# A minibinder against a C1q domain-containing protein

We began with a helical minibinder of 80 residues, sitting against a patch of strands and loops on a C1q domain-containing protein from Pinctada imbricata. Every structure and binding change here was a computer prediction, not a laboratory observation.

The target sequence, possibly a single domain of the protein: MAPIAFFAELGHTLDKPNVGSPVIFDVVHLNDGNAYNNIHGVFTAPVSGLYHFTLELASPNEGSALHKVRVQMMRSWYVVGYVFLDGDGPYWSKSSATATLHLSRGDDIWVKVMYRDGQAQIAGSSYHSIFSGFLIRSV

The starting design: MSEKMKKLLEKLLEALEEAKDIDPELYKEVKEYVDIVIKSGDYTEDTYFVLRIAFKQVISVVRGKEDFDDEDLDEYLESN

Modelled complex:
């Protein structure tokens, strides 16, 4: 049986992404089972089962003072994780969230912008910001 | 605004009213997003897709259907 797994990265730095918008990891490195849609940035469970997800983001800083961006990992319309990239100095930030979830067939896993302030950016390219997941076991 | 967006918003708002007493937190979160979209007029394909995710969850709650996927949603929207 072919695996269900994906690994994608953000292809371009997002500048001041709008609250409520999806973060679309559009550059696909792995999409076994074709369950990840890189147009909309959504993983849709093709079978009910146990799944694991990883979200990792970086925020670049070019010497700016305030730069905050916060996102939520979403299961449908429920929050299952957070990544906060808060800074006010000349430092890159990097943070991650993971989730192990029982999903029903058709459940959507995606990333939503929660909050931003200042020079809010999410770093693209070079694997700075990635989204991945895989099926552990179907039910 | 496209016809598909008009239909989705109309049906979503109808389902939301049914969800209000069943799952008030879901109602609150989805309604806030819908209000932002309507106020901004930002009817992009990304917004459409996010609203579809919301609709699937609202219908799942209102109808008690655990496996409500995109095909089920398309069928629901076509029946009206």
């Amino acid at each position: 049986m072919a695996p269900i797994a994906f690994f994608a990265e953000l292809g371009h730095t997002l500048d001041k992404p709008n609250v409520g918008s999806p973060v679309i990891f559009d550059v696909v490195h792995l999409n076994d089972g074709n369950a990840y849609n890189n147009i909309h940035g959504v993983f849709t469970a093709p079978v009910s089962g146990l799944y694991h997800f990883t979200l990792e983001l970086a925020s670049p800083n070019e010497g700016s003072a305030l730069h905050k961006v916060r996102v939520q990992m979403m299961r449908s319309w429920y929050v299952v994780g957070y990544v906060f990239l808060d800074g006010d100095g000349p430092y890159w930030s990097k943070s991650s969230a993971t989730a192990t979830l029982h999903l029903s067939r058709g459940d959507d896993i995606w990333v939503k912008v929660m909050y931003r302030d200042g020079q809010a950016q999410i770093a693209g390219s070079s694997y700075h910001s990635i989204f991945s997941g895989f099926l552990i076991r179907s039910v | 605004m496209s016809e598909k967006m008009k239909k989705l918003l109309e049906k979503l708002l109808e389902a939301l009213e049914e969800a209000k007493d069943i799952d008030p937190e879901l109602y609150k979160e989805v309604k806030e997003y819908v209000d932002i979209v309507i106020k901004s007029g930002d009817y992009t394909e990304d917004t459409y897709f996010v609203l579809r995710i919301a609709f699937k969850q609202v219908i799942s709650v209102v109808r008690g259907k655990e496996d409500f996927d995109d095909e089920d949603l398309d069928e629901y929207l076509e029946s009206n």

The binder's helix 2 laid Leu26, Val30 and Tyr33 against the target's Trp77. Helix 3 met that same tryptophan and reached across the target's Pro22, His40, Val42, Asp108 and Trp110. Beyond it, an acidic binder loop passed the target's Ser104 and Arg105 on its way into helix 4. At each step, a script made substitutions in the best binder so far, which I'll call the parent sequence.

## Helices 2 and 3

The prediction for our first substitution, alanine 54 to tyrosine, was strongly unfavorable for binding. This helix 3 alanine had rested against the target's Trp77. Tyrosine reached Trp110 as well, and the binder's Glu29 met Trp77, but its Val30 and Tyr33 came off that ring and its Asp23 lost a hydrogen bond to the target's Tyr78. The bulky side chain probably crowded helix 2 out of position. The parent sequence stayed.

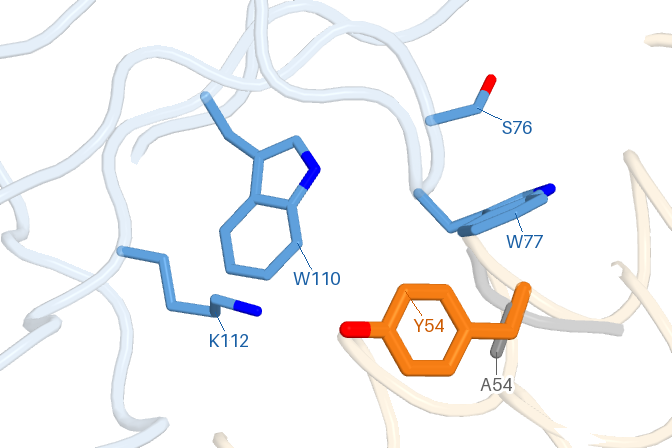
Alanine 54 to tyrosine, with the old side chain gray, the new one orange, and the target's Ser76, Trp77, Trp110 and Lys112 blue. In every panel, a dashed line is a polar contact in that particular model; only those that persist from model to model count as bonds in the text.

For phenylalanine 49 to tryptophan, computed binding improved, and this variant became the parent sequence. The helix 3 phenylalanine had lain against the target's His40 and Val42. Tryptophan kept His40 while the binder's Ile53 took over Val42, and its Gln57 lost a hydrogen bond to the target's Ser76. The broader ring may have covered the histidine better.

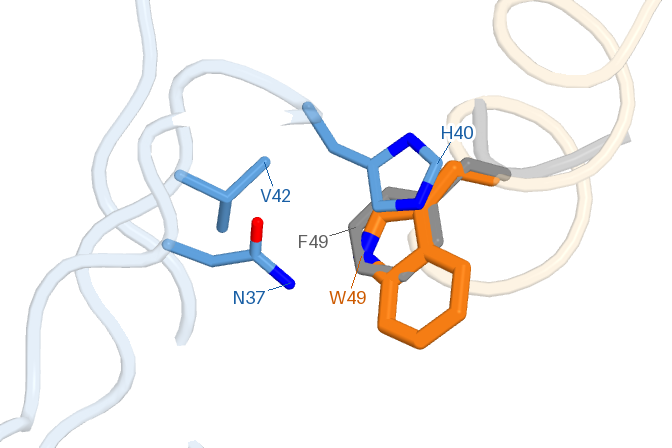
Phenylalanine 49 to tryptophan beside the target's Asn37, His40 and Val42.

In the model, combining valine 50 to aspartate, lysine 56 to arginine and phenylalanine 68 to isoleucine left the binder far worse at binding, and the set was dropped. Val50 had nestled among the target's Pro22, Trp77 and Trp110. Lys56 had bonded to the target's Gly106 and Asp108, while Phe68, in the loop, only grazed the surface. The variant could not be placed reliably. Burying a charge at position 50 was a plausible cause, but no substitution was isolated.

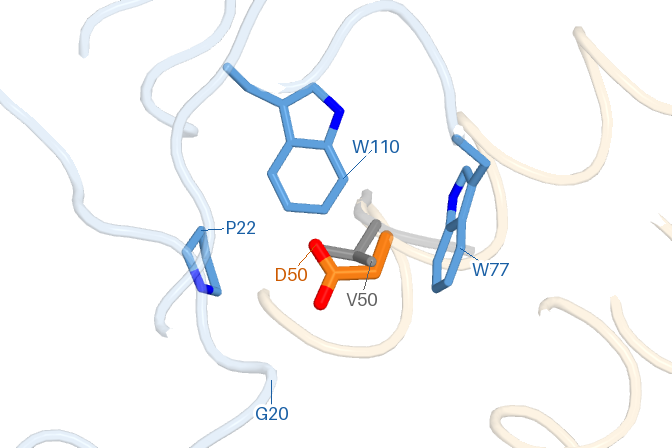
Valine 50 to aspartate, with the target's Gly20, Pro22, Trp77 and Trp110.

The predicted effect of leucine 26 to tyrosine on binding was unfavorable, so leucine stayed. Both side chains leaned from helix 2 onto the target's Trp77. With tyrosine, the binder's Gln57 regained its hydrogen bond to the target's Ser76, but its Asp23 let go of the target's Tyr78. Perhaps the rigid ring disturbed the neighboring loop.

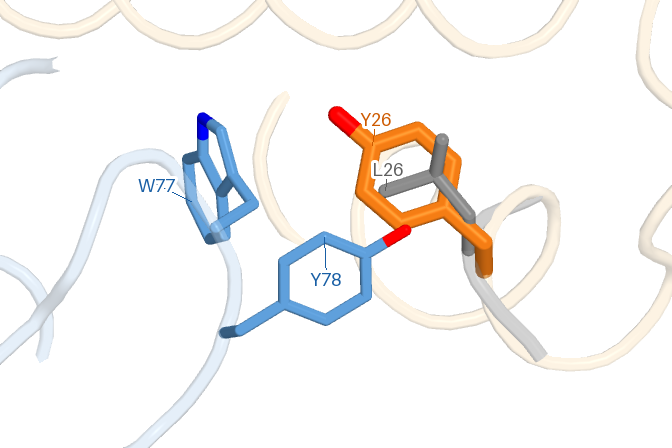
Leucine 26 to tyrosine next to the target's Trp77 and Tyr78.

With valine 30 to glutamate, isoleucine 53 to valine and lysine 56 to glutamine together, computed binding weakened greatly, and none was kept. Val30 had touched the target's Trp77, Ile53 its Val42, Ser76, Asp108 and Trp110, and Lys56 its Gly106 and Asp108. No trustworthy arrangement of the complex emerged. A charge on a hydrophobic contact could have hurt, as could losing lysine's salt bridge, but this step could not separate the causes.

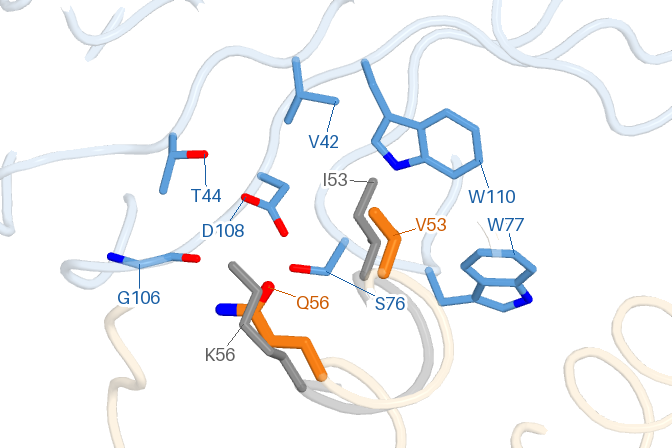
Isoleucine 53 to valine and lysine 56 to glutamine, with the variant laid onto the earlier design's pose near the target's Val42, Gly106, Asp108 and Trp110.

## The acidic loop and helix 4

In the model, aspartate 72 to glutamate appeared to leave binding no better or worse, and it was not retained. The helix 4 aspartate had only brushed the target's Arg105, and glutamate found no lasting partner. Elsewhere, the binder's Asp46 gained the target's Pro22, while its Asp67 lost the target's Ser48. Exchanging acids this far out seemed to matter little.

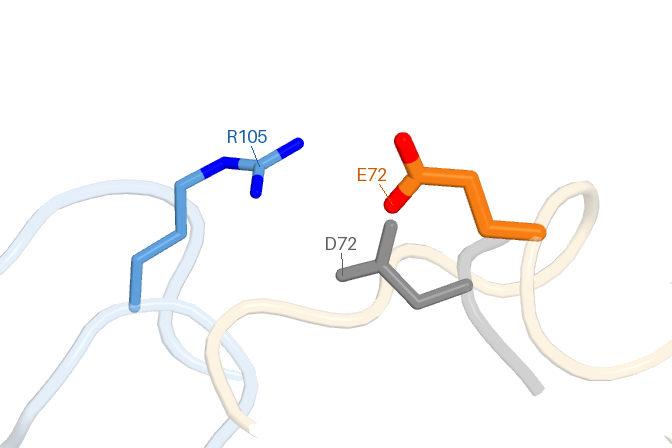
Aspartate 72 to glutamate near the target's Arg105.

The prediction for phenylalanine 68 to glutamate showed essentially no effect on binding, so the parent sequence stood. The loop phenylalanine had skimmed the target's Arg105 and Gly106, and glutamate merely skimmed Arg105, forming no salt bridge. The binder's Asp67 lost hydrogen bonds, possibly offset by new contacts from its Asp46 and Gln57.

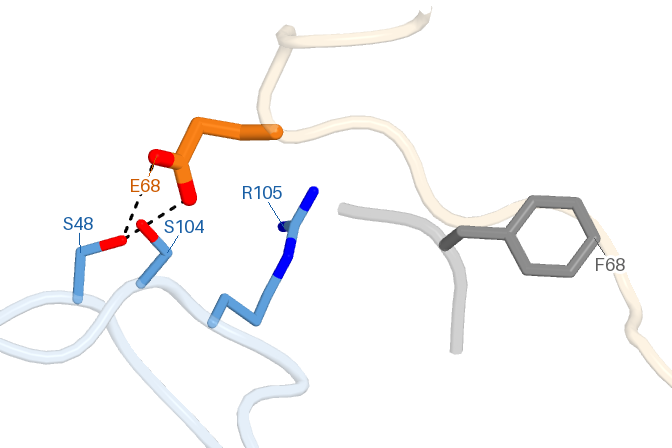
Phenylalanine 68 to glutamate, with the old binder laid onto the new pose beside the target's Ser48, Ser104 and Arg105.

## The contact face of helix 3

For isoleucine 53 to valine alone, computed binding was about level with the parent sequence, which kept isoleucine. Valine held on to the target's Ser76, Asp108 and Trp110 and traded Val42 for Trp77. A slightly smaller branched hydrophobe apparently sufficed, which pointed toward positions 30 and 56 in the earlier combination.

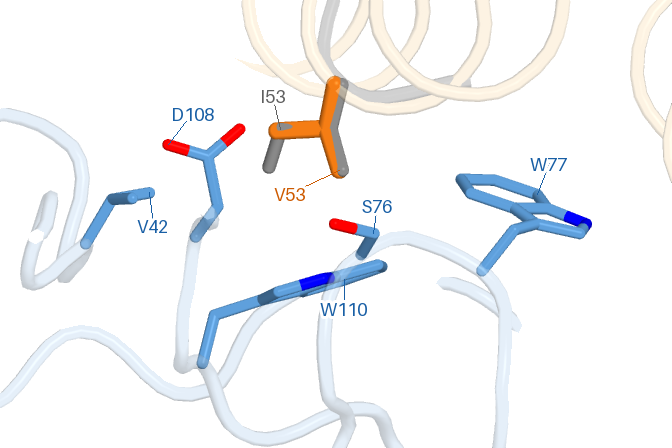
Isoleucine 53 to valine among the target's Val42, Ser76, Trp77, Asp108 and Trp110.

Together, glutamate 45 to aspartate, isoleucine 53 to serine and aspartate 70 to lysine left the modelled binder worse at binding, and they were discarded. Serine replaced isoleucine's packing with a hydrogen bond to the target's Trp77. Position 45 lost its faint touch on the target's His40. Position 70 no longer held a like charge near the target's Asp108, but the binder's Lys56 also lost its salt bridge there. The losses may have outweighed gains such as a bridge from the binder's Glu29 to the target's Lys112.

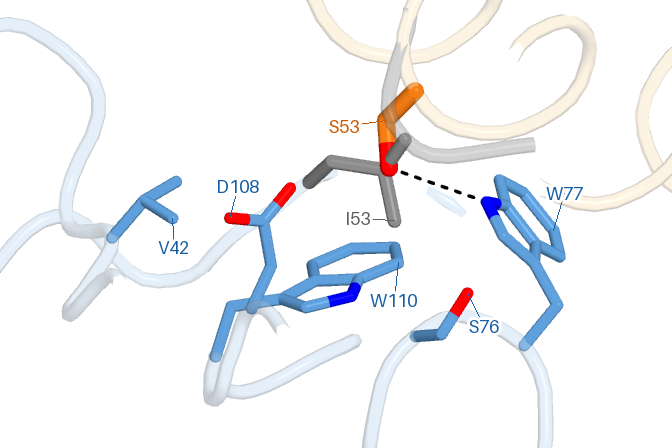
Isoleucine 53 to serine, with the target's Val42, Ser76, Trp77, Asp108 and Trp110.

Alanine 54 to methionine had an unfavorable predicted effect on binding, and alanine remained. Methionine still lay against the target's Trp77, but the binder's Val30 lost that ring, just as it had with tyrosine at position 54. Both results suggested that only a small residue here let the two helices close around the tryptophan.

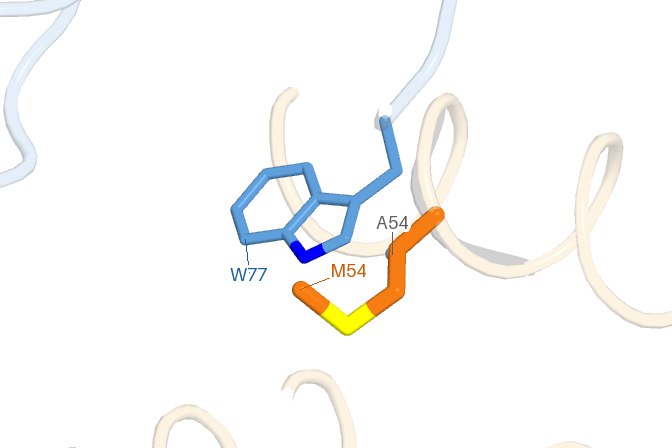
Alanine 54 to methionine against the target's Trp77.

For lysine 56 to glycine, computed binding weakened relative to the parent sequence, so lysine stayed. It had formed a salt bridge with the target's Asp108 and a hydrogen bond to the backbone of its Gly106, whereas glycine made no stable contact. Those losses were the likely cause, although glycine also tends to loosen helices, and the binder's Ile53 slipped off the target's Val42.

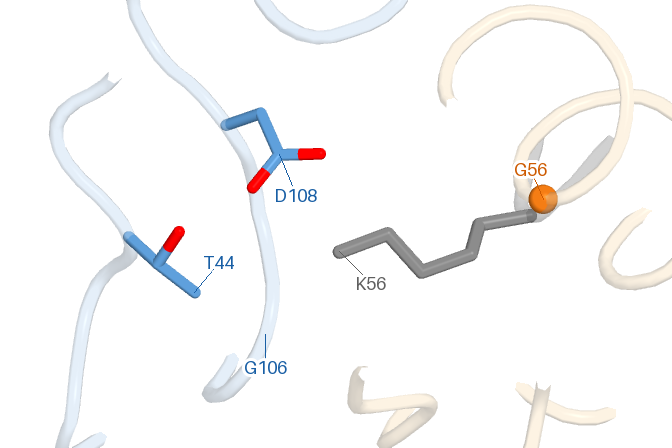
Lysine 56 to glycine beside the target's Thr44, Gly106 and Asp108.

In the model, isoleucine 53 to serine on its own left the binder far worse at binding, and it was rejected. Serine again hydrogen-bonded to the target's Trp77 and gave up the packing against Val42, Ser76, Asp108 and Trp110. New polar contacts apparently could not replace hydrophobic bulk. The earlier combination containing this serine had suffered less, so its other substitutions may have softened the loss.

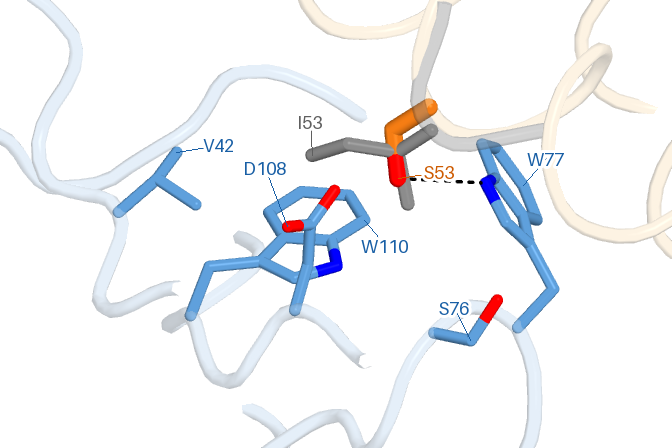
Isoleucine 53 to serine as a single substitution, facing the target's Val42, Ser76, Trp77, Asp108 and Trp110.

## Around the rim of the interface

The joint prediction for glutamate 66 to tyrosine, aspartate 67 to histidine and aspartate 72 to glutamate was neutral for binding, and none went forward. In the loop, position 66 lost its hydrogen bond to the target's Ser104. Position 67 lost its bond to the target's Ser48, but settled against Ser104 and kept a backbone bond to Arg105. The binder's Glu72 now formed a salt bridge with that arginine, so gains and losses may have cancelled.

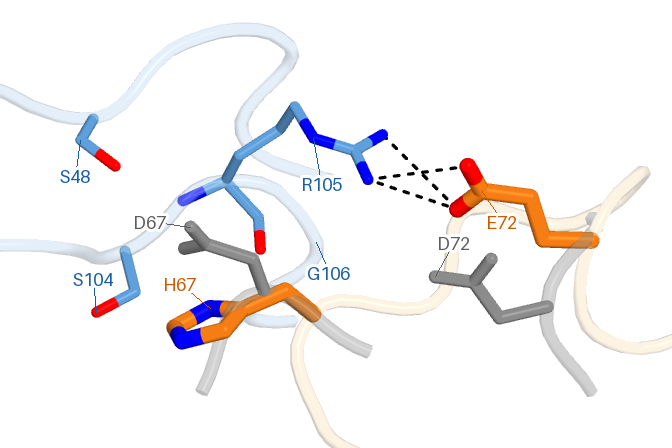
Aspartate 67 to histidine and aspartate 72 to glutamate near the target's Ser48, Ser104, Arg105 and Gly106.

With glutamate 29 to aspartate, computed binding was effectively unchanged, and the parent sequence stayed. Either acid made only glancing contact from helix 2 with the target's Trp77, so shortening the side chain presumably gave up little.

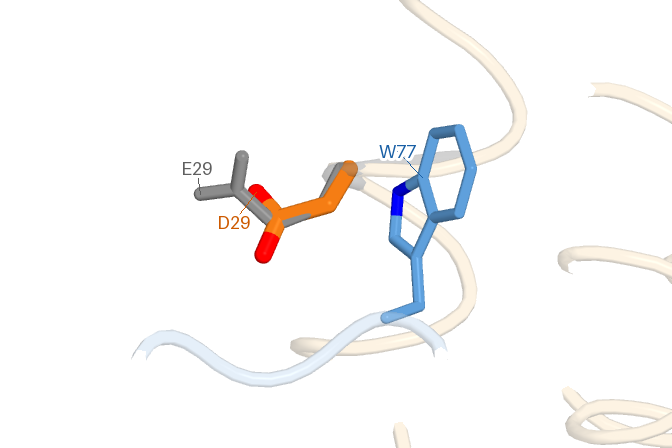
Glutamate 29 to aspartate beside the target's Trp77.

Aspartate 69 to phenylalanine appeared to leave modelled binding neither better nor worse, and it was not adopted. The loop aspartate's salt bridge with the target's Arg105 gave way to a ring lying against Arg105 and Gly106, while the binder's Asp67 lost hydrogen bonds. Arginine can partner aromatic rings as well as acids, which might explain the even trade.

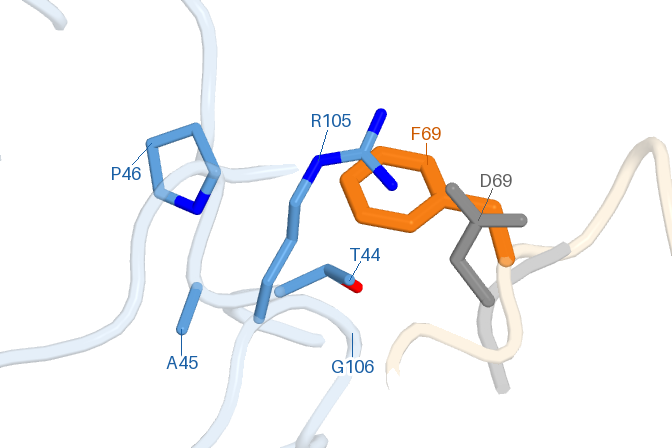
Aspartate 69 to phenylalanine, with the target's Thr44, Pro46, Arg105 and Gly106.

The predicted effect of isoleucine 36 to methionine on binding was favorable, and it entered the parent sequence. The helix 2 isoleucine had made no consistent contact, whereas the longer, more flexible methionine just reached the target's Val19 and Gly20. Such light contact did not fully explain the gain.

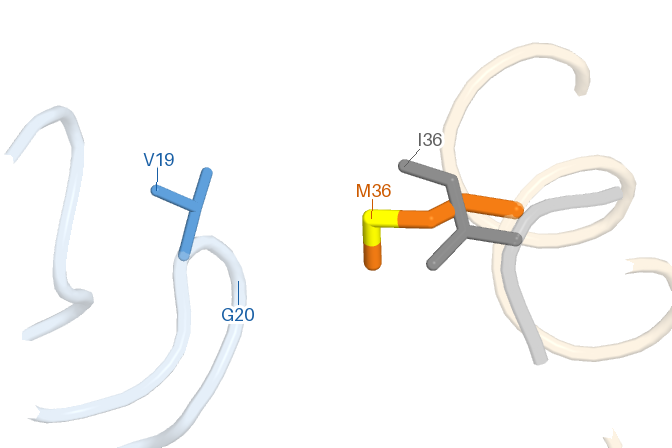
Isoleucine 36 to methionine near the target's Val19 and Gly20.

For aspartate 23 to glutamate, aspartate 67 to glutamate and aspartate 69 to threonine together, computed binding improved, and all three loop substitutions were carried forward. Glu23 preserved the hydrogen bond to the target's Tyr78, which the binder's Gln57 now bonded too. Glu67 kept the target's Ser48 and exchanged backbone-mediated bonds with Arg105 for a salt bridge, while Thr69 rested on that arginine in place of aspartate's bridge. The binder's Glu66 lost a side-chain bond to the target's Ser104. The longer acid at 67 may have suited the arginine, but the credit belonged to the set.

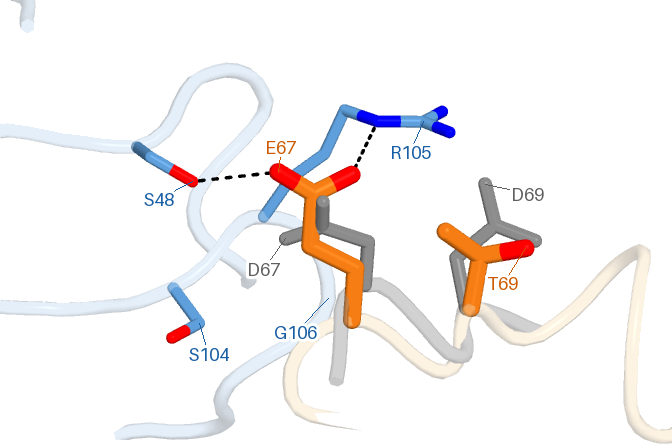
Aspartate 67 to glutamate and aspartate 69 to threonine beside the target's Ser48, Ser104, Arg105 and Gly106.

In the model, aspartate 46 to asparagine left binding much as it was, so aspartate stayed. This helix 3 residue had lightly brushed the target's Pro22, Ile24, Ile39 and His40. Asparagine made a hydrogen bond to His40, but such a bond at the rim may only have replaced one to water.

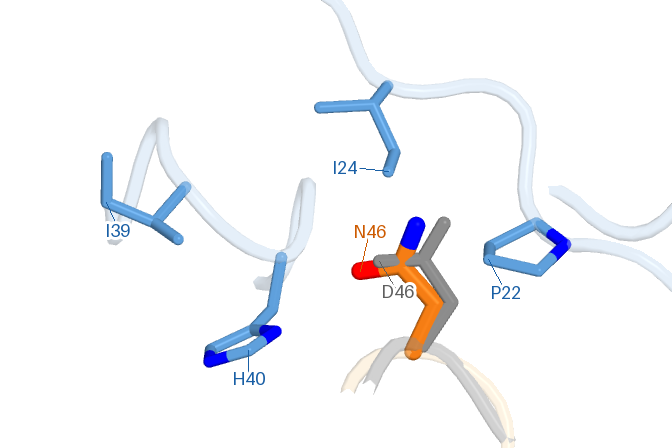
Aspartate 46 to asparagine, with the target's Pro22, Ile24, Ile39 and His40.

## The interface as a whole

The best design therefore differed from the start by Glu23, Met36, Trp49, Glu67 and Thr69. It was predicted to bind far better than the starting design, and its interface was modelled with confidence.

Its sequence: MSEKMKKLLEKLLEALEEAKDIEPELYKEVKEYVDMVIKSGDYTEDTYWVLRIAFKQVISVVRGKEEFTDEDLDEYLESN

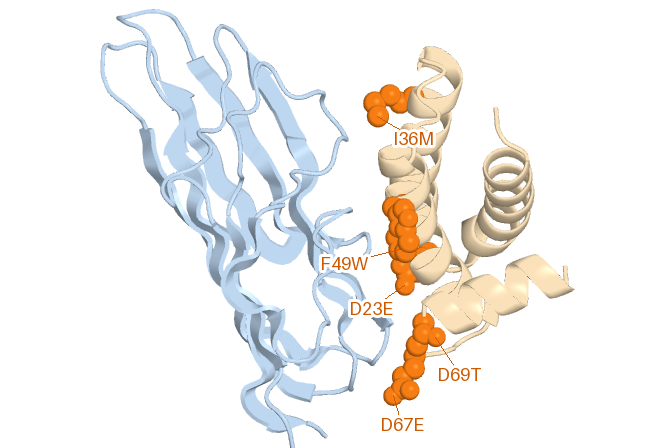
The whole final complex, with the target pale blue, the binder pale orange, and side chains that differ from the start as orange spheres.

So what did this target want? The predictions favored a close hydrophobic fit around its Trp77 and Trp110, supplied by the binder's Leu26, Val30, Tyr33 and Val50, a branched hydrophobe at 53 and a small alanine at 54. Beside that core, they favored lysine at 56 facing the target's Asp108 and Gly106, tryptophan at 49 against its His40, and methionine at 36 near its Val19.

At the edges, the favored design used Glu23 and Gln57 to hydrogen-bond to the target's Tyr78, and Glu67 and Thr69 to meet its Arg105, though that loop tolerated varied chemistry. The predictions argued against larger residues at binder position 54, tyrosine at 26, serine at 53 and glycine at 56. Acids at 30 and 50 also looked worth avoiding, although they were tried only alongside other substitutions.